Q: A lone tryptophan marks the binding site on this target, a CesT family type III secretion system chaperone from Castellaniella.

The target sequence is MKMSAENKDYENALKNLAAHVGVDEAALLRSGELTIDGVPVGLSLEPGTEAEPVIQVFCPVGMIPQDSADHVHRELLRANAFGVGTGGATFGVQKNTGRVVLAQRLKAESGAQALARTMRHLAGLAQIWQRQLGLQA

The starting minibinder is MDAGDDYLDFLESLKDKTDDADFFKLIYNFLYMLYEDADEAGFTEKQVKRIEELLDKFAKAYEKAKAAQQ

Predicted complex (target, then binder):
């Protein structure tokens, strides 16, 4: 990604993360993704934050069953509105796939330990909510 | 505050929503991860003690659900 390669602070954050968790630096920079306990957790630079970079951390939760769509949508909105059970993360639904996603923002300057902790928490939380809402993998 | 208390309230509520041993194990493992990271995540000592209590509750729930499978 041309835009990602041009932000040194974001690249350094990912390099420090790679060193902290013991993965290949070049691979992490290319993919923007780590798999934690079977959950793919993505990273990207939030647009418009190039001067003080904010990292978007996100992972899939699952697909909404057609038969329970109204119930699931209401639960997602309730969780977002009141912060119940999201630990600082926000639910979304991807336009192209309809997949439920959890996302959280973190300043790049927060460091590799904080970023790794955020990714692990989000992955675990995604698994819990997948089961809680009856979402399909 | 208490986003931390609300978060732990949420996790605790899951114990009564199922008898699925695998789900209890998933929640136990998640709580254990929170416990290991508690200082860095900003949990208070009171909240850490609560996490310890929840670990025990879910471990017992897991064993009970596991026994019912046999």
């Amino acid at each position: 990604m041309k835009m990602s390669a041009e932000n040194k602070d974001y690249e350094n954050a990912l390099k420090n993360l790679a060193a902290h968790v013991g993965v290949d630096e070049a691979a992490l920079l290319r993919s923007g993704e780590l798999t934690i306990d079977g959950v793919p957790v993505g990273l990207s630079l939030e647009p418009g934050t190039e001067a003080e970079p904010v990292i978007q951390v996100f992972c899939p939760v699952g697909m909404i069953p057609q038969d329970s769509a109204d119930h699931v949508h209401r639960e997602l909105l309730r969780a977002n509105a009141f912060g119940v059970g999201t630990g600082g993360a926000t639910f979304g639904v991807q336009k192209n796939t309809g997949r439920v996603v959890l996302a959280q923002r973190l300043k790049a300057e927060s460091g590799a330990q904080a970023l790794a902790r955020t990714m692990r928490h989000l992955a675990g939380l995604a698994q819990i909510w997948q089961r809680q809402l009856g979402l399909q993998a | 505050m208490d986003a931390g208390d609300d978060y732990l309230d949420f996790l605790e509520s899951l114990k009564d929503k199922t008898d699925d041993a695998d789900f209890f194990k998933l929640i136990y493992n998640f709580l254990y991860m929170l416990y290991e990271d508690a200082d860095e995540a900003g949990f208070t000592e009171k909240q850490v003690k609560r996490i310890e209590e929840l670990l025990d509750k879910f471990a017992k729930a897991y064993e009970k659900a596991k026994a019912a499978q046999q």

How do they meet?

A: All structures and binding outcomes here are computed, not measured. The binder has 70 residues; below, numbers up to 70 are the binder's and higher ones the target's. Its first helix lies against Trp129 and a loop around Gly85. Its second follows the target helix from Arg117 to Arg131, covering hydrophobic Leu125 and Ile128.

Q: If we put methionine in place of Phe10, do we lose affinity?

A: No, predicted affinity is kept. Phe10, on the first helix, touches Gly85, Ile128 and Trp129, while flexible methionine keeps only Trp129. The starting design remains the incumbent, the best so far, on which each mutant is built.

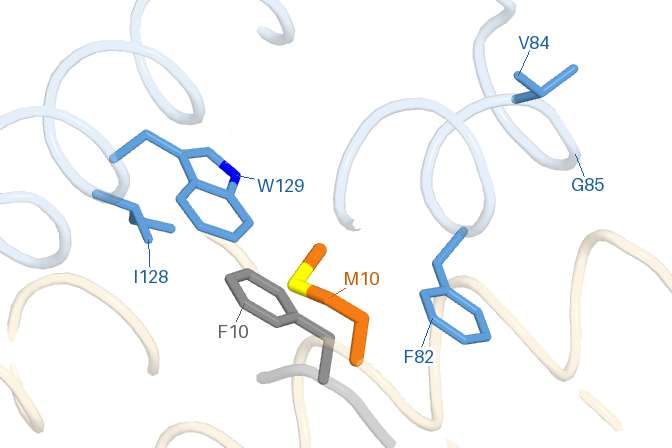
Methionine (orange) in place of Phe10 (gray), with target residues including Gly85, Ile128 and Trp129 in blue. These views use one predicted model apiece and draw its polar contacts as dashes; only those that persist from model to model count as bonds in the text.

Q: How would leucine in place of Phe10, with alanine in place of Phe23, change the interaction?

A: It is predicted to weaken it. Leucine touches Ala79 and Trp129 but leaves Gly85 and Ile128. On the second helix, alanine gives up the ring's packing against Ile128 and Arg131. Uncovering Ile128 further may be the cost, though neither mutation is isolated.

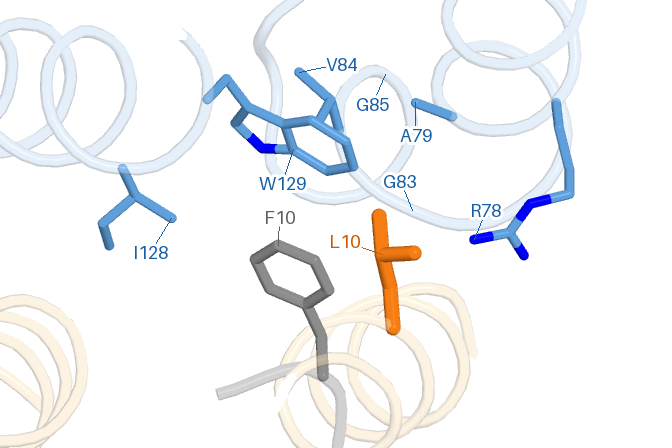
Leucine in place of Phe10, near the target's Ala79, Ile128 and Trp129.

Q: A mutant with glutamate in place of Met33 binds about as well as the incumbent. True or false?

A: True, by prediction. Methionine rests on Arg120 and His121; glutamate loses both and sits near the binder's like-charged Asp37. A new salt bridge from Glu40 to Arg117 may compensate. The incumbent stays.

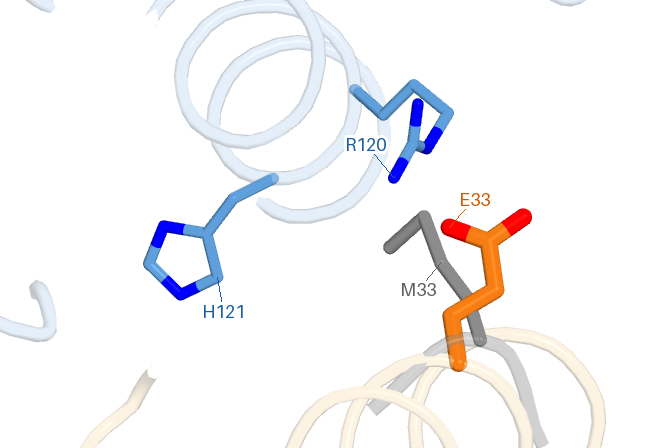
Glutamate in place of Met33, beside the target's Arg120 and His121.

Q: Would ordering leucine in place of Phe24 give me a better binder?

A: Yes, a better predicted binder, and it becomes the incumbent. Neither side chain at this second-helix position steadily touches the target. Glu40 gains contact with Gln113, but the contacts don't clearly explain the improvement.

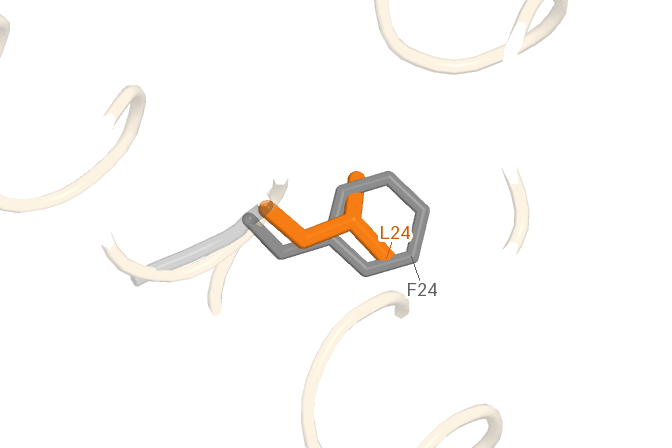
Leucine in place of Phe24, with no target residue close enough to draw.

Q: Hypothetically, would glutamine in place of Phe10 make binding worse or better?

A: Far worse, in the model. Glutamine leaves Gly85 and Ile128 and only grazes Trp129. Methionine holds on to that tryptophan, which suggests that losing it matters.

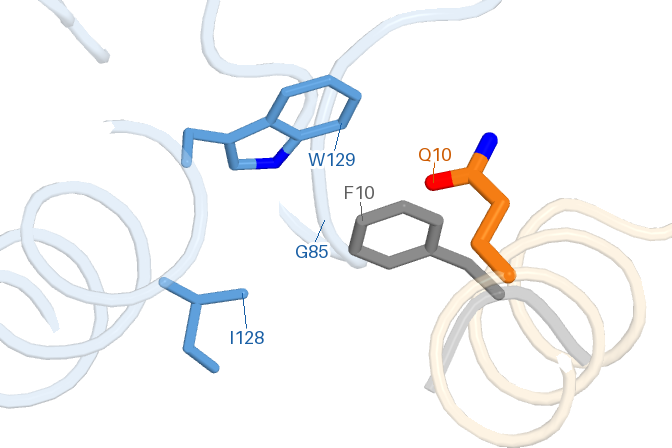
Glutamine in place of Phe10, with the target's Gly85, Ile128 and Trp129.

Q: Tell me whether tyrosine in place of Leu14, with aspartate in place of Glu40, improves affinity.

A: No, predicted affinity drops sharply. In the incumbent, Leu14 on the first helix meets Gln132, while Glu40 on the second bonds with Gln113 and Arg117. The mutant cannot be placed reliably on the target, so its contacts are unknown.

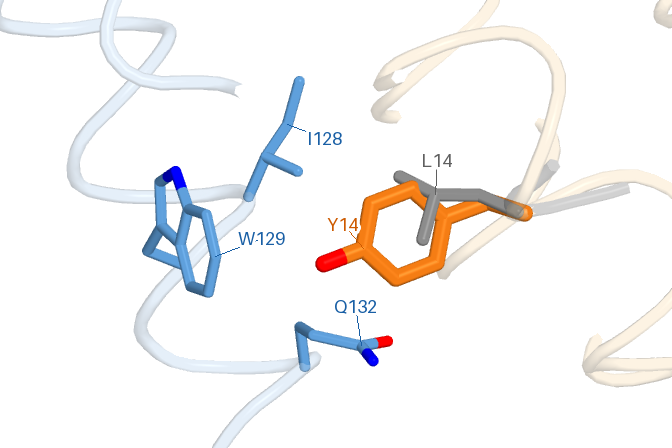
Tyrosine in place of Leu14, overlaid on the incumbent's pose near the target's Trp129 and Gln132.

Q: If we put tryptophan in place of Ile27, do we lose affinity?

A: Yes, computed affinity falls steeply. Ile27 sits against Ile128 in the hydrophobic middle of the interface. Tryptophan may be too bulky there, but there is no dependable model of the complex to confirm it.

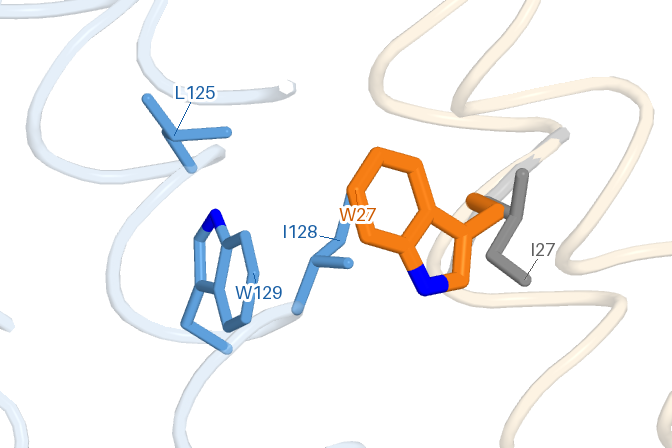
Tryptophan in place of Ile27, overlaid on the incumbent's pose near the target's Leu125, Ile128 and Trp129.

Q: How would glutamate in place of Leu26, with lysine in place of Asp39, change the interaction?

A: It is expected to weaken it greatly. Leu26, on the second helix, covers Gln127 and Ile128; glutamate trades that for a salt bridge to Arg131. Position 39 makes no lasting target contact either way. The bridge may not repay the lost packing, though lysine could share the blame.

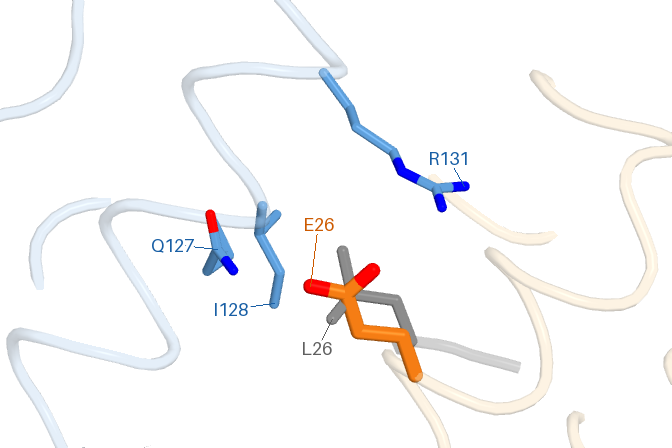
Glutamate in place of Leu26, with the target's Gln127, Ile128 and Arg131.

Q: Tyrosine in place of Leu14, alone, leaves binding about equal. True or false?

A: False; predicted binding is far worse. Again no reliable arrangement emerges, so tyrosine is damaging even without the mutation at Glu40. Its ring perhaps cannot fit where leucine meets Gln132.

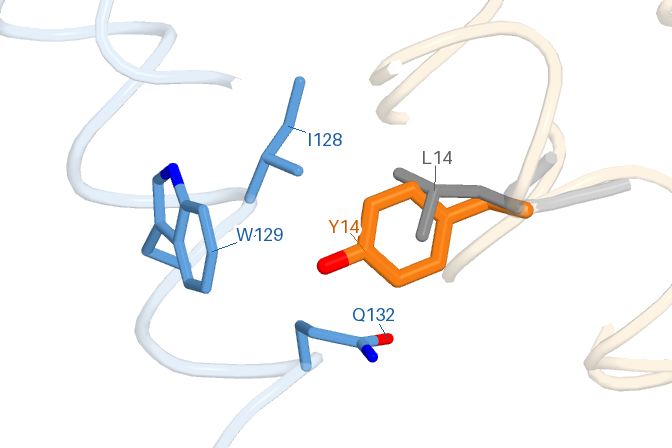
Tyrosine in place of Leu14, overlaid on the incumbent's pose near the target's Ile128, Trp129 and Gln132.

Q: Would ordering leucine in place of Tyr7, with glutamate in place of Ala41, give me a better binder?

A: Yes, by prediction, and both join Leu24 in the new incumbent. On the first helix, leucine keeps tyrosine's contact with Gly85 but loses Gly87 and Leu125. On the second, alanine hardly reaches Arg117, whereas glutamate forms a salt bridge with it and lies against His121. That charge pairing plausibly helps, but the credit cannot be divided.

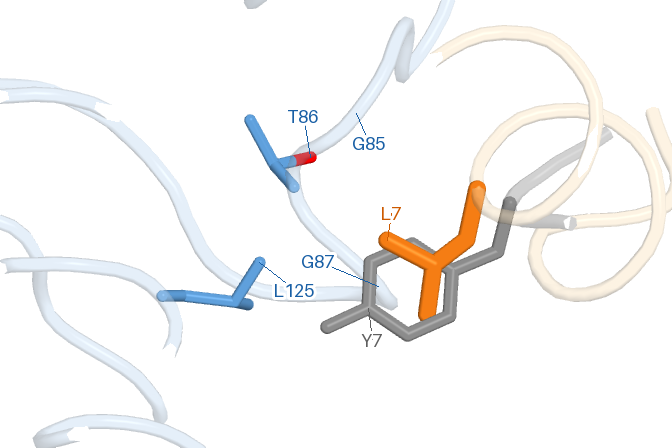
Leucine in place of Tyr7, near the target's Gly85, Gly87 and Leu125.

Q: Would histidine in place of Asp37 make binding worse or better?

A: Far worse, as modelled. Asp37 touches Arg117, forms a salt bridge with Arg120 and hydrogen-bonds to His121. Histidine holds none of these, and the binder sits differently, suggesting that the carboxylate anchors the second helix to this basic patch.

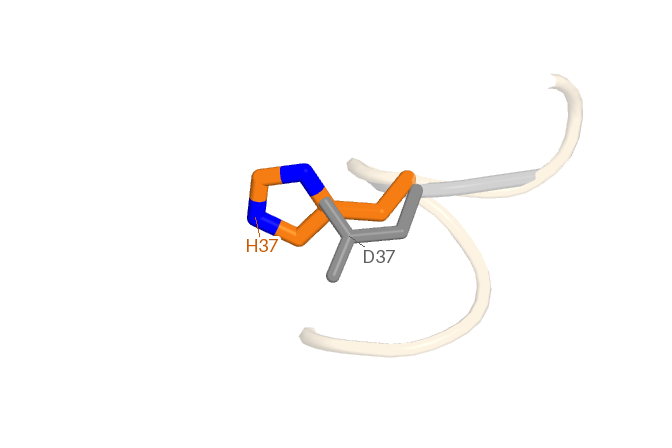
Histidine in place of Asp37, with the incumbent overlaid on the new pose and no target residue close enough to draw.

Q: Does asparagine in place of Phe10, with glutamine in place of Glu41, improve affinity?

A: No, predicted affinity is steady, and the incumbent stays. Asparagine loses Gly85 and Ile128 but keeps Trp129 and hydrogen-bonds to Gln132, while the binder's Leu11 picks up Ile128. Gln41 swaps the salt bridge for hydrogen bonds to Arg117 and His121, so a charge there seems dispensable in this combination.

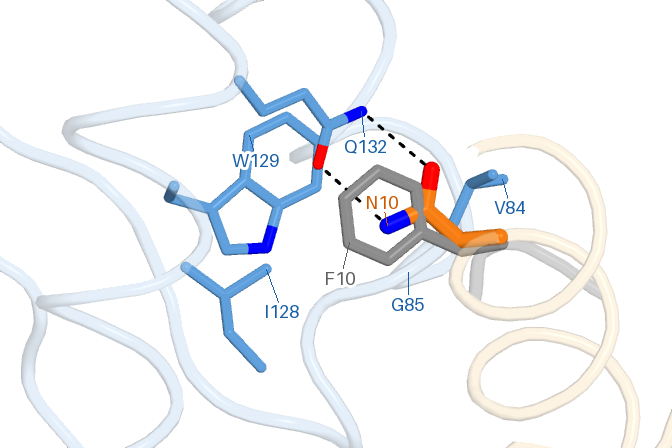
Asparagine in place of Phe10, near the target's Ile128, Trp129 and Gln132.

Q: With tyrosine in place of Phe10, do we lose affinity?

A: No, it is expected to hold. The ring still meets Gly85, Ile128 and Trp129, and tyrosine hydrogen-bonds to Gln132. That bond brings no clear gain, perhaps because it replaces bonds to water, so Phe10 stays.

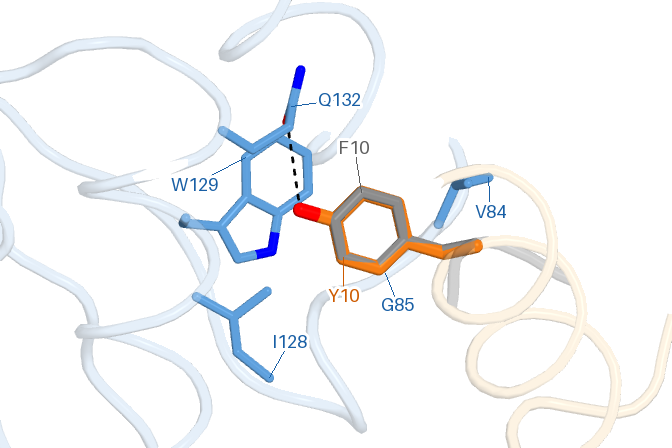
Tyrosine in place of Phe10, with the target's Gly85, Ile128, Trp129 and Gln132.

Q: How would leucine in place of Asp6, with phenylalanine in place of Leu34, change the interaction?

A: It would greatly weaken it, the prediction says. Both original residues only skim the target, whereas Leu6 settles on Val84 and Phe34 on His121. However, Asp37 loses its hold on His121. The new ring may displace that polar contact, though its effect isn't isolated.

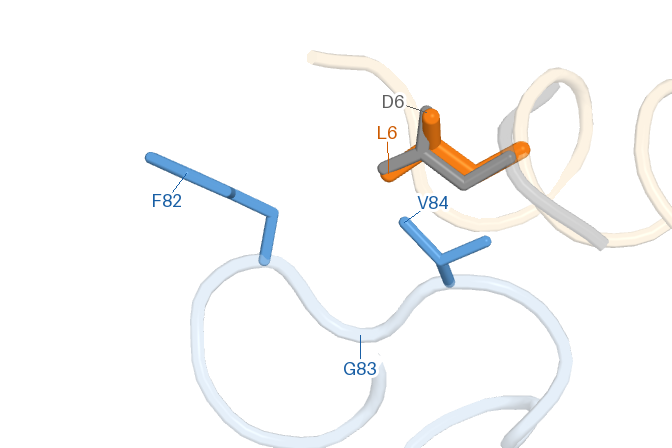
Leucine in place of Asp6, beside the target's Phe82, Gly83 and Val84.

Q: A mutant with proline in place of Ala3 matches the incumbent. True or false?

A: False; it is predicted to bind worse. Neither residue has a stable target contact, and Glu41 even gains a hydrogen bond to His121, so the contacts don't explain it. Proline might disturb the start of the first helix.

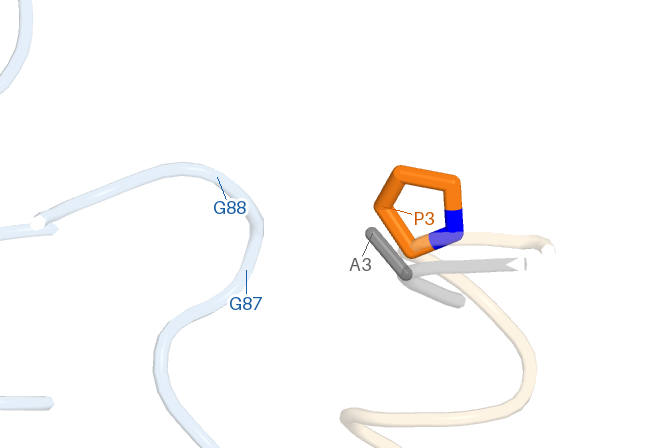
Proline in place of Ala3, with the target's Gly87 and Gly88.

Q: Would ordering tyrosine in place of Phe23, with valine in place of Phe30, give me a better binder?

A: No, a worse one, as computed. Tyrosine keeps Ile128 and Arg131, adding hydrogen bonds to Gln132 and the Ile128 backbone. Phe30, midway along the second helix, spans His121, Gly124, Leu125 and Ile128; valine reaches only Gly124 and Ile128. Glycine likely leaves a hollow that a ring fills better.

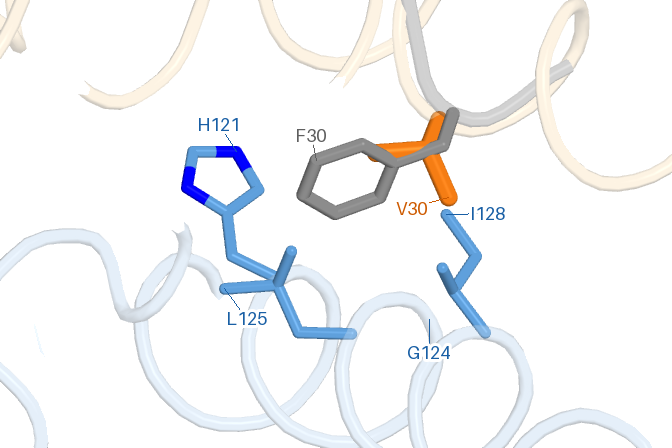
Valine in place of Phe30, with the target's His121, Gly124, Leu125 and Ile128.

Q: Hypothetically, would tyrosines in place of both Phe10 and Glu41 make binding worse or better?

A: Far worse, by prediction, with no trustworthy structure for the complex. Tyr10 alone is tolerated, so suspicion falls on Tyr41, a bulky neutral ring where glutamate pairs with Arg117.

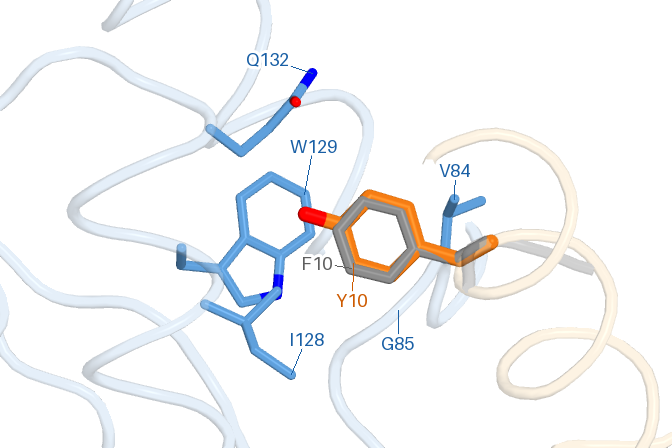
Tyrosine in place of Phe10, overlaid on the incumbent's pose near the target's Ile128, Trp129 and Gln132.

Q: Tell me whether methionine in place of Ile27, with lysine in place of Glu41, improves affinity.

A: No, modelled affinity drops a long way. Methionine preserves the contact with Ile128, but lysine loses Arg117 and scarcely reaches His121. A positive charge beside arginine is the likelier cause, although methionine isn't cleared.

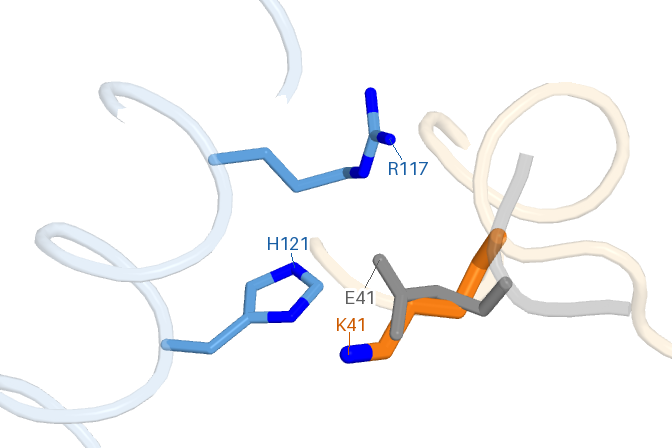
Lysine in place of Glu41, with the target's Arg117 and His121.

Q: If we put only tyrosine in place of Phe23, do we lose affinity?

A: No, predicted affinity is kept, and so is the incumbent. The ring stays on Ile128 and Arg131, and its hydrogen bonds to Gln132 and the Ile128 backbone add no evident benefit. This points to Val30 as the liability in the earlier pair.

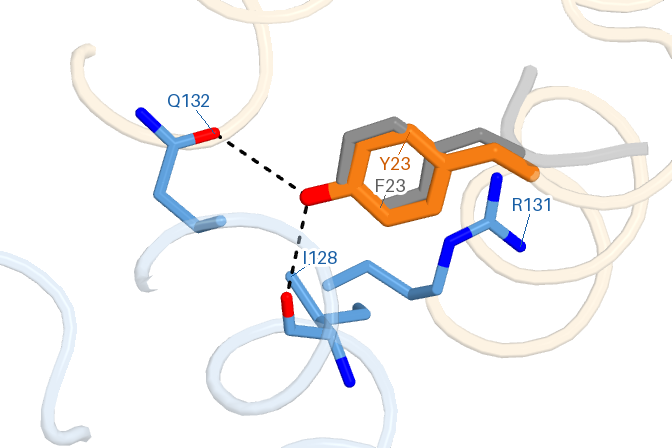
Tyrosine in place of Phe23, with the target's Ile128, Arg131 and Gln132.

Q: Which design is best overall?

A: The one carrying Leu7, Leu24 and Glu41, which is predicted to bind far better than the start.

Its sequence is MDAGDDLLDFLESLKDKTDDADFLKLIYNFLYMLYEDADEEGFTEKQVKRIEELLDKFAKAYEKAKAAQQ

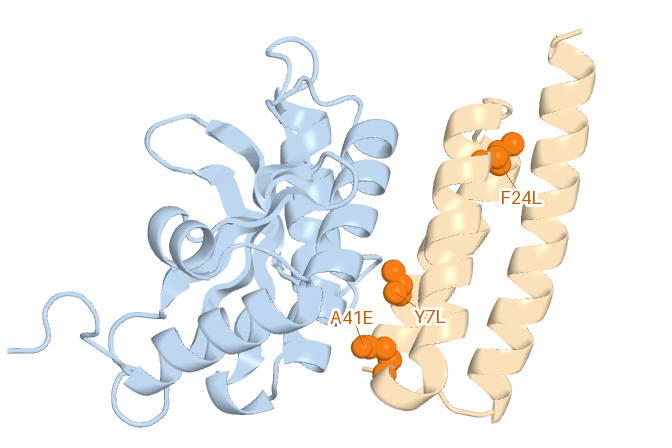
The final complex, with the target pale blue, the binder pale orange, and Leu7, Leu24 and Glu41 as orange spheres.

Q: What does this target want from a binder?

A: The predictions favor hydrophobic cover around Gly124 and Ile128: rings at binder positions 23 and 30, with aliphatic side chains at 26 and 27. Position 10 accepts several side chains, all of which keep contact with Trp129. Leucine suits 14, serves at 7, and helps at 24 for unclear reasons.

Facing Arg117, Arg120 and His121, they favor aspartate at 37 and glutamate, or possibly glutamine, at 41. They argue against proline at 3, glutamine at 10, large rings at 14 or 27, and histidine at 37. Less certainly, since these come in paired mutations, they discourage shrinking 23 or 30, charging 26, enlarging 34, and placing lysine or tyrosine at 41.